Student: The target is the antitoxin Xre/MbcA/ParS-like toxin-binding domain-containing protein from Pedococcus bigeumensis.

Target sequence: MVWLVWDKQFLKGMFVVRDAAEQRSIEVRAERGVVEPHDPQGFSVRVEPLWVNVPPEHAAGHRNQVLRDAIDVIRRDWGLLNLPELGTGHHFRLDRYLAIPVDGRLTYPRFQFNDARELWPGFSDVLTVFRDAAWDDVSTSLWFISRQGSTGGDIPALVIQHDPDEVLSAARLVVDDW

Starting minibinder: MSEETKELLAKALKIIVKSQLVYYMGVSEERAEKIAEKVAEKYIKRNPDDQGEDNVDIEIVNELKKEELKK

Co-folded model of the target and the binder:
């Protein structure tokens, strides 16, 4: 049996001893007031057991539901493109895009591209900031589609279209808080 | 960390990754097993003890991107 420490969908640690997992959860909660001012008490932080003989379909259900809900919001409100929809010339540049797995295939959030299916100017620099900070592409996509105080209460996915430097500055701010 | 502990943690992580890939993302069991093995191996090497922060989602996407780039 293994003890898991979760913060929402993020796995913060795995331990064979429960007390180590509980201590880790205390550390994660203590950091929340600095990193997540909207949940300073760390209500999203959980310690749960995982039996290593459990069928995969019964494991980590809460994490998987959080990920599904996030992907559904991105797809519904902002769109996801598959590789054929991107068009020709993209196959060798896929590592440069935000990518979200859906139905066993990678899809690409539409907001990163202009009408010509090219990345907005400065987008690559912003994505590099998040990747250097070890943010996953779903979390990064959620940041882009949410109103941010660091962009004046505007949505970065809209701001990037005309002020990539503002989005870059905002990205540097948010990753420094983590 | 003992080898027994590493094996337990690798088994647990493979279960988590397979659960996501097969039952929530529609990846075949054969692909999911291969991806889960690579992700678990990489995670254990990067975070060999109880403090490692998880970037499992990054590693899953990276393995899927590697598959796409082969085409």
């Amino acid at each position: 049996m293994v003890w898991l420490v979760w913060d929402k969908q993020f796995l913060k640690g795995m331990f064979v001893v429960r007390d180590a997992a509980e201590q880790r959860s205390i550390e994660v909660r203590a950091e929340r007031g600095v990193v997540e001012p909207h949940d300073p008490q760390g209500f999203s932080v959980r310690v749960e057991p995982l039996w290593v003989n459990v069928p995969p379909e019964h494991a980590a259900g809460h994490r998987n539901q959080v990920l599904r809900d996030a992907i559904d919001v991105i797809r519904r409100d902002w769109g996801l493109l598959n590789l054929p929809e991107l068009g020709t010339g993209h196959h060798f540049r896929l590592d440069r895009y935000l990518a979200i797995p859906v139905d066993g295939r990678l899809t690409y959030p539409r907001f990163q591209f202009n009408d010509a299916r090219e990345l907005w100017p400065g987008f690559s620099d912003v994505l590099t900031v998040f990747r250097d900070a070890a943010w996953d592409d779903v979390s990064t996509s959620l940041w882009f589609i949410s109103r941010q105080g660091s962009t004046g209460g505007d949505i970065p996915a809209l701001v990037i279209q005309h002020d990539p430097d503002e989005v870059l500055s905002a990205a540097r701010l948010v990753v420094d808080d983590w | 960390m003992s080898e027994e502990t590493k094996e337990l943690l690798a088994k647990a992580l493979k279960i988590i990754v397979k659960s996501q890939l097969v039952y929530y993302m529609g990846v075949s069991e054969e692909r999911a097993e291969k991806i889960a093995e690579k992700v678990a191996e990489k995670y254990i090497k990067r975070n060999p003890d109880d403090q490692g922060e998880d970037n499992v989602d990054i590693e899953i996407v990276n393995e899927l991107k590697k598959e796409e780039l082969k085409k």

Tutor: All structures and outcomes here are computed predictions, not experimental measurements.

Student: What do the binder mutations Ala12Leu and Tyr24Ile do? In the first helix, Ala12 rests on target Val2, and Tyr24 on target Asn64 and Arg68.

Tutor: The predicted effect is negative, with no reliable pose. Leucine may crowd a small space, or isoleucine may lack the ring's reach.

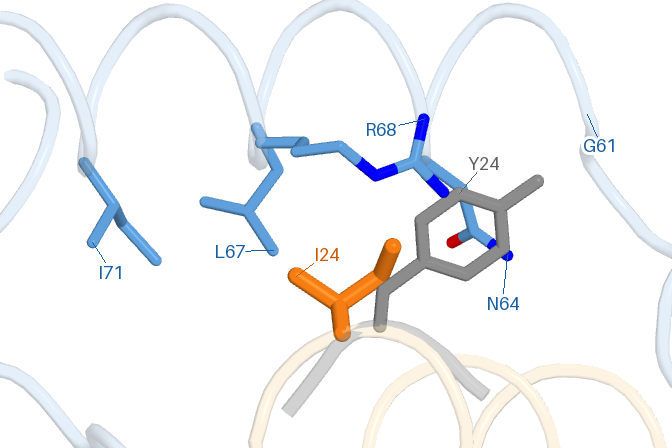
Tyr24Ile near target Asn64 and Arg68, with the old side chain gray, the new one orange and target residues blue. Each close-up shows one of several predicted models, with close polar atoms joined by dashes; only those that persist from model to model count as bonds in the text.

Student: And Leu9Gly with Lys71Glu? Leu9 packs against target Val2 and Met14, while the terminal Lys71 grazes target His91.

Tutor: This variant is predicted to be deleterious, and its placement is uncertain. Glycine removes a hydrophobic side chain and may loosen the helix.

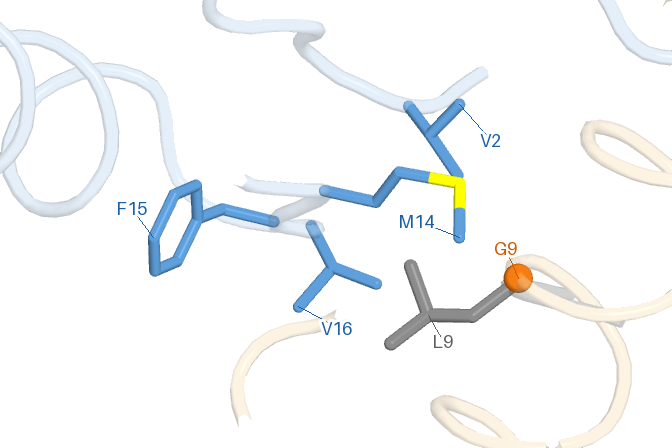
Leu9Gly beside target Val2, Met14, Phe15 and Val16.

Student: What about Thr5Phe, Ile16Phe and Arg31Ala? Thr5 brushes target Val16, and Ile16 sits against target Leu4, Trp6, Leu50 and Ala60. Arg31, in the second helix, hydrogen-bonds to the target's Gly104 backbone.

Tutor: The predicted effect is negative, without a dependable pose. The rings may be too bulky, and alanine cannot make arginine's hydrogen bond.

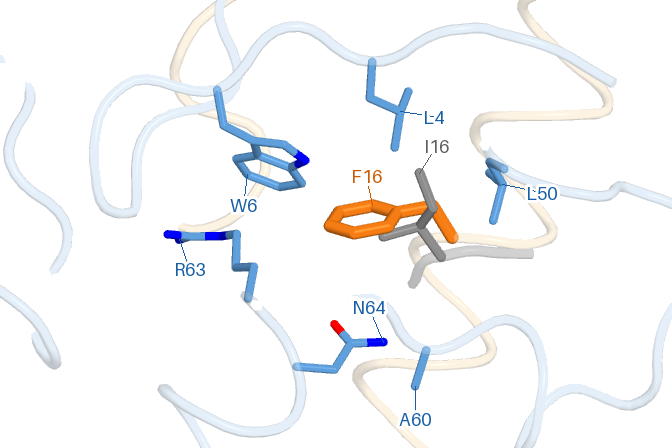
Ile16Phe among target Leu4, Trp6, Leu50 and Ala60.

Student: Tyr43Trp and Asp50Gly? Tyr43, in the second helix, touches target Met14, and the loop residue Asp50 has no stable partner.

Tutor: The pair is predicted to be beneficial and becomes the reference. Trp43 reaches target Leu11 as well as Met14, and Gly50 forms a backbone hydrogen bond with Met14. Binder Gly52 and Asn55 also gain bonds to the target backbone. A broader ring and a more flexible loop may fit this strand better.

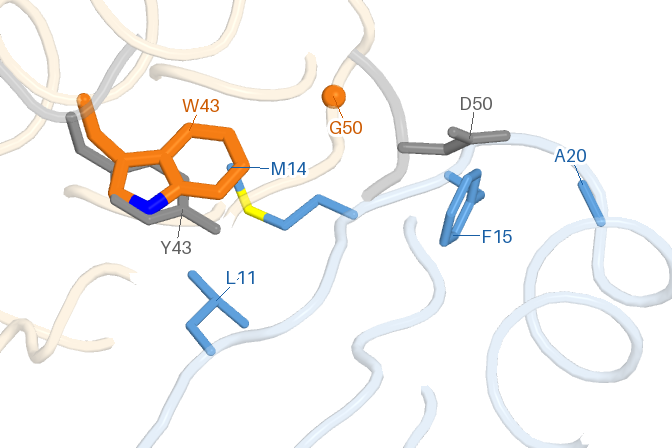
Tyr43Trp and Asp50Gly near target Leu11, Met14 and Phe15.

Student: Asp57Ser and Leu64Arg, in the third helix? Asp57 forms a salt bridge with target Arg63, though it lies near the like-charged Asp136. Leu64 contacts target Pro101 and Leu106.

Tutor: The predicted effect is negative, and no convincing pose emerges. Serine gives up the charge pairing, while arginine brings charge to a hydrophobic patch; either could be responsible.

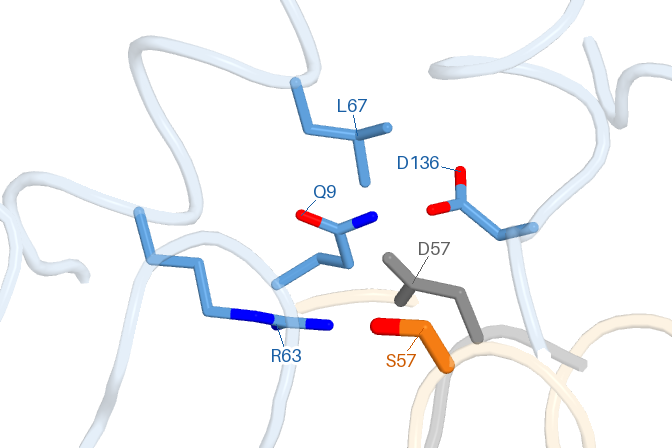
Asp57Ser, overlaid on the earlier pose, near target Arg63 and Asp136.

Student: How about Ala12Asn and Lys18Met? Ala12 meets target Val2, and Lys18 leans on target Pro56.

Tutor: They are predicted to be strongly deleterious, leaving the pose unresolved. Both larger replacements for Ala12 accompany losses, suggesting limited room, although neither comes alone.

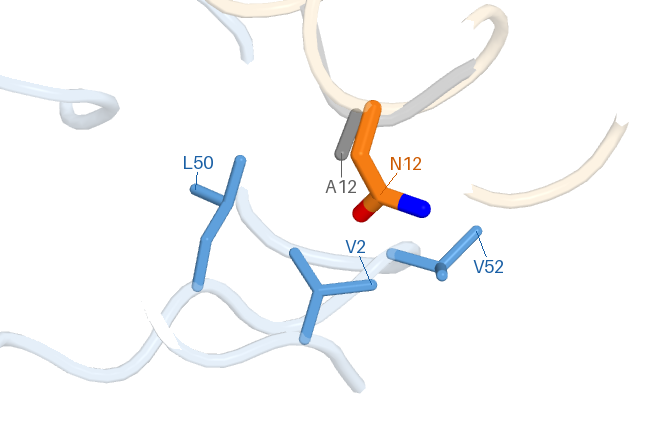
Ala12Asn beside target Val2, Leu50 and Val52.

Student: Gly50Ile and Lys65His? Gly50 has its backbone bond to target Met14, and Lys65 lies against target Leu106, near the positive Arg131.

Tutor: Here the predicted effect is negative, with no trustworthy pose. Branched isoleucine may restrict the loop, and histidine may miss the packing of lysine's long stem.

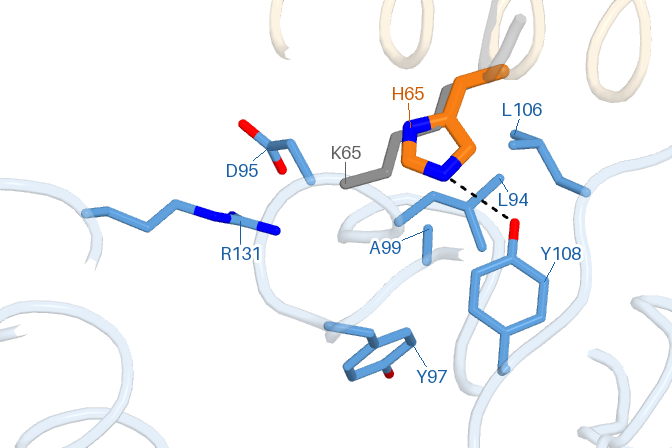
Lys65His near target Leu106, Tyr108 and Arg131.

Student: What of Tyr23Phe with the reversions Trp43Tyr and Gly50Asp? Tyr23 packs against target Pro56 and Glu57, hydrogen-bonding to the latter. Trp43 covers target Leu11 and Met14, and Gly50 bonds to Met14.

Tutor: This combination is predicted to be deleterious. Phe23 keeps the packing but lacks the bonding hydroxyl, Tyr43 loses target Leu11, and Asp50 has no lasting contact. That fits the earlier gain without separating the two positions.

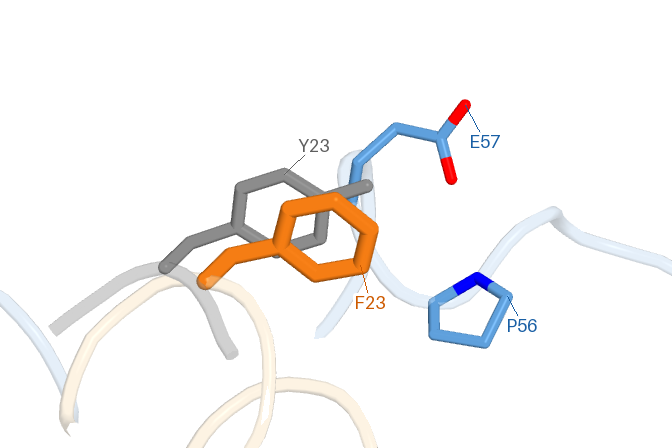
Tyr23Phe beside target Pro56 and Glu57.

Student: Leu21Ala and Gln51Pro? Leu21 has no regular target contact. Gln51, in the loop, touches target Phe15 and hydrogen-bonds to target Arg24.

Tutor: The predicted effect is positive, making this the reference. Pro51 packs against target Met14 instead, and Ala21 stays off the interface. Binder Leu8 gains target Val16, and binder Tyr24 trades target Arg68 for Leu67. Proline may steady the loop, but the contacts give no clear explanation.

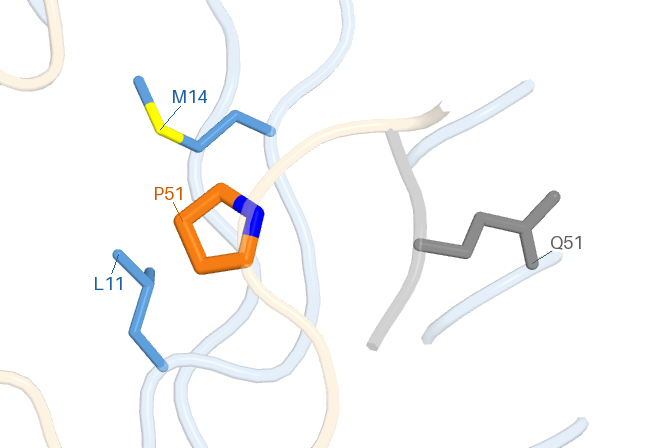
Gln51Pro near target Leu11 and Met14, with the old binder overlaid on the new pose.

Student: Gln20Ala, Tyr23Glu and Lys71Gln? Gln20 now only skims target Trp6, Arg63 and Asn64. Tyr23 lies on target Pro56 and Glu57, its backbone bonded to Arg68, and Lys71 grazes target His91.

Tutor: These are predicted to be strongly beneficial, and all carry forward into the reference. Glu23 keeps the backbone bond and hydrogen-bonds to target His58 and Asn64. Ala20 and Gln71 make only glancing contact, while binder Ile15 gains target Leu50 and Pro55. The carboxylate plausibly suits these polar donors, though its contribution is not isolated.

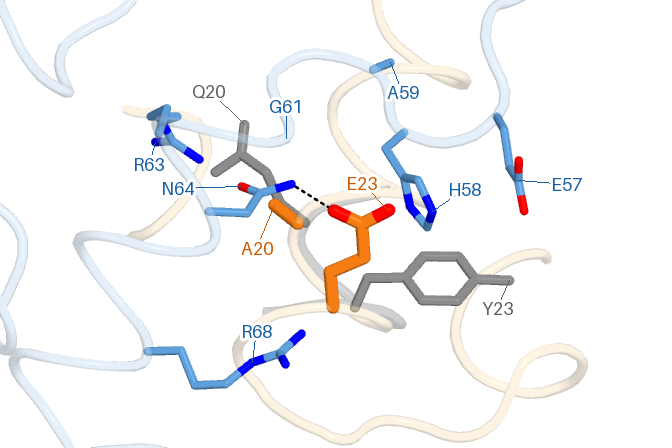
Tyr23Glu and Gln20Ala near target His58, Arg63, Asn64 and Arg68.

Student: Leu9Phe and Val61Phe? Leu9 nestles among target Val2, Met14, Phe15 and Val16. Val61, in the third helix, meets target Pro101 and Leu106.

Tutor: The predicted effect is strongly negative. Phe9 keeps the same partners, while Phe61 leaves target Leu106 and extends to Asp136, Asp137 and Val138. Binder Thr5 and Leu8 lose target Val16, so the added bulk may disturb neighboring packing.

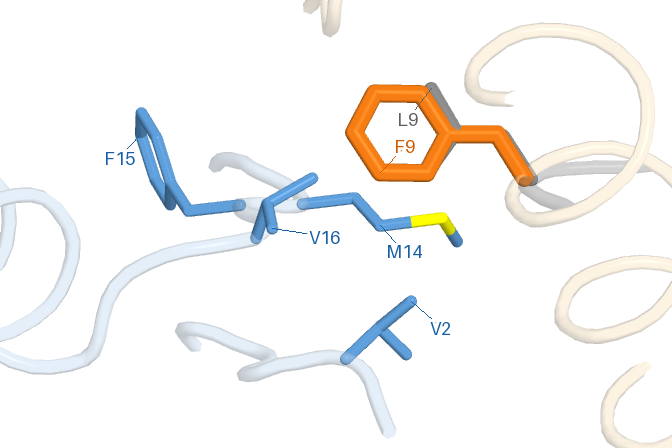
Leu9Phe among target Val2, Met14, Phe15 and Val16.

Student: Arg31Thr and Lys65Leu? Arg31 bonds to the target's Gly104 backbone, and Lys65 rests on target Leu106 near Arg131.

Tutor: This pair is predicted to be strongly deleterious. Neither replacement holds a contact, and the binder shifts, its Leu9 losing target Val2 and Phe15. The long side chains' reach probably matters more than any repulsion from target Arg131.

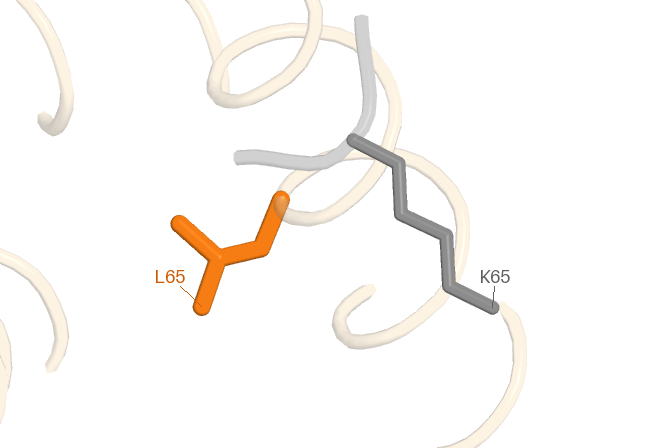
Lys65Leu, with the old binder overlaid on the new pose and no target residue close enough to draw.

Student: What happens with Ser19Asn, Leu64Gln and Lys65His? Ser19 hydrogen-bonds to target Asn64 and the Ala59 backbone. Leu64 and Lys65 both contact target Leu106.

Tutor: A strongly negative effect is predicted, with no credible pose. Asparagine may be too large for serine's niche, and the other mutations may weaken packing on target Leu106.

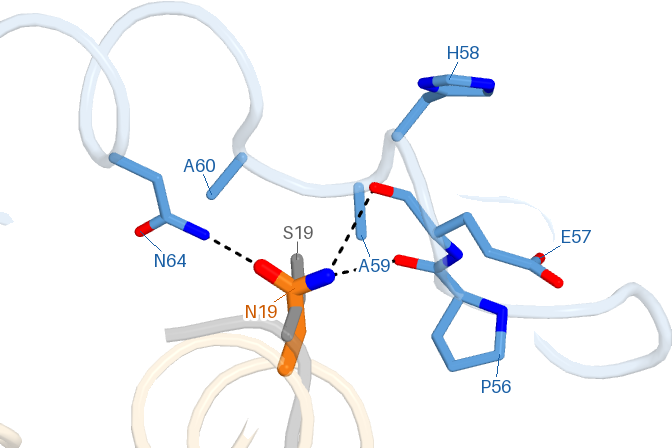
Ser19Asn near target Pro56, Ala59 and Asn64.

Student: Trp43Tyr, Asn55Leu and Glu68Ala? Trp43 no longer has a consistent contact. The loop's Asn55 bonds to the target's Ala134 backbone, and Glu68 packs against target Leu106 and bonds to its backbone.

Tutor: The variant is predicted to be strongly deleterious, and cannot be placed reliably. Leucine and alanine side chains cannot hydrogen-bond, which may remove anchors.

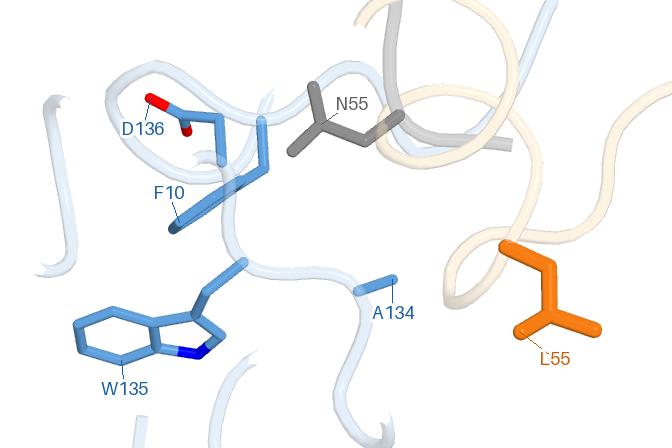
Asn55Leu, overlaid on the earlier pose, near target Phe10, Ala134 and Trp135.

Student: Tyr24Arg and Arg31Gln? Tyr24 now spans target Asn64, Leu67, Arg68 and Ile71, and Arg31 bonds to target Gly104.

Tutor: The predicted effect is strongly negative. Arg24 hydrogen-bonds to target Asn64 and keeps Leu67, but loses Arg68 and Ile71. Gln31 finds no steady partner. The new bond apparently cannot replace the ring's packing and the longer arginine's reach.

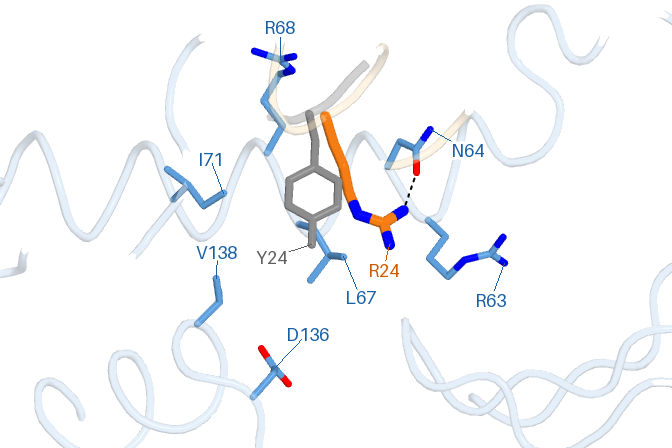
Tyr24Arg beside target Asn64, Leu67, Arg68 and Ile71.

Student: Ile15Asn, Asn55Arg and Glu68Asp? Ile15 packs against target Leu50, Val52 and Pro55. Asn55 and Glu68 bond to the target backbone at Ala134 and Leu106, respectively.

Tutor: Together they are predicted to be strongly deleterious. Asn15 trades hydrophobic packing for a bond to the target's Val52 backbone. Arg55 and Asp68 merely brush their former partners, suggesting that those bonds need the original side-chain lengths.

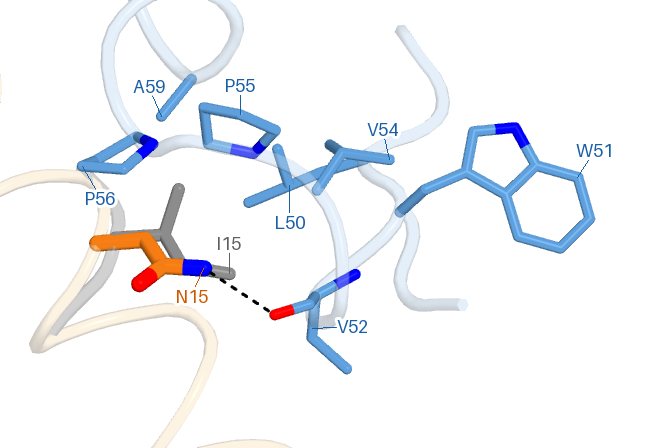
Ile15Asn near target Leu50, Val52 and Pro55.

Student: Glu23Pro and Tyr24Trp? Glu23 bonds to target His58 and Asn64 and, through its backbone, Arg68. Tyr24 covers target Asn64, Leu67, Arg68 and Ile71.

Tutor: The predicted effect is strongly negative. Trp24 adds target Pro101 and Val138, but Pro23 retains only the backbone bond and may distort the helix. That could mask any benefit from tryptophan.

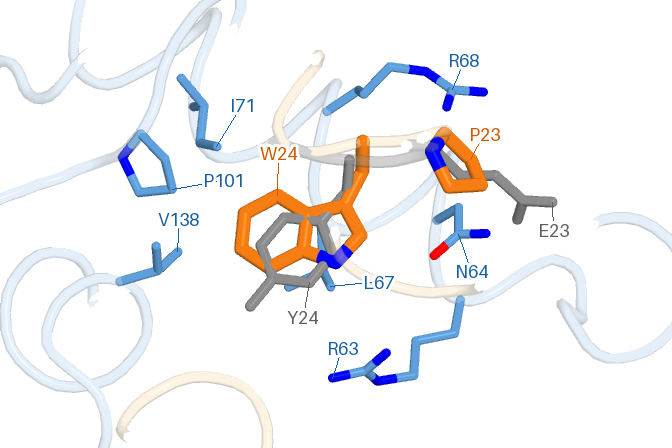
Tyr24Trp and Glu23Pro near target Asn64, Leu67, Arg68, Ile71, Pro101 and Val138.

Student: Which design comes out best overall?

Tutor: The one carrying Gln20Ala, Leu21Ala, Tyr23Glu, Tyr43Trp, Asp50Gly, Gln51Pro and Lys71Gln. The predicted effect relative to the start is strongly positive, and the interface is confidently modelled.

Final sequence: MSEETKELLAKALKIIVKSAAVEYMGVSEERAEKIAEKVAEKWIKRNPDGPGEDNVDIEIVNELKKEELKQ

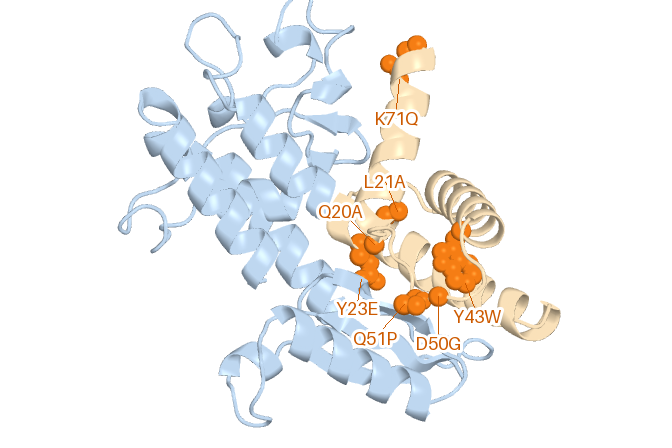
The final complex, with the target pale blue, the binder pale orange and side chains differing from the start as orange spheres.

Student: So what does this target want from a binder?

Tutor: The predictions favor aliphatic residues at binder positions 8, 9, 15 and 16, against target Val2, Leu4, Met14, Leu50 and Val52, with small Ala12 among them. Binder Ser19 and Glu23 supply hydrogen bonds around target His58, Ala59 and Asn64, and Tyr24 lays its ring over target Leu67 and Ile71.

Elsewhere, they favor binder Arg31, Asn55 and Glu68 reaching the target backbone, Asp57 pairing with target Arg63, and binder Val61, Leu64 and Lys65 packing around target Leu106. Binder Trp43, Gly50 and Pro51 arrive with gains but lack steady contacts in the final model, so their role may be indirect.

Since mutations always come in groups, individual lessons remain inferences. The pattern argues against bulk in snug sites, polar residues on hydrophobic patches, shortened hydrogen-bonding side chains, and glycine or proline in the first helix.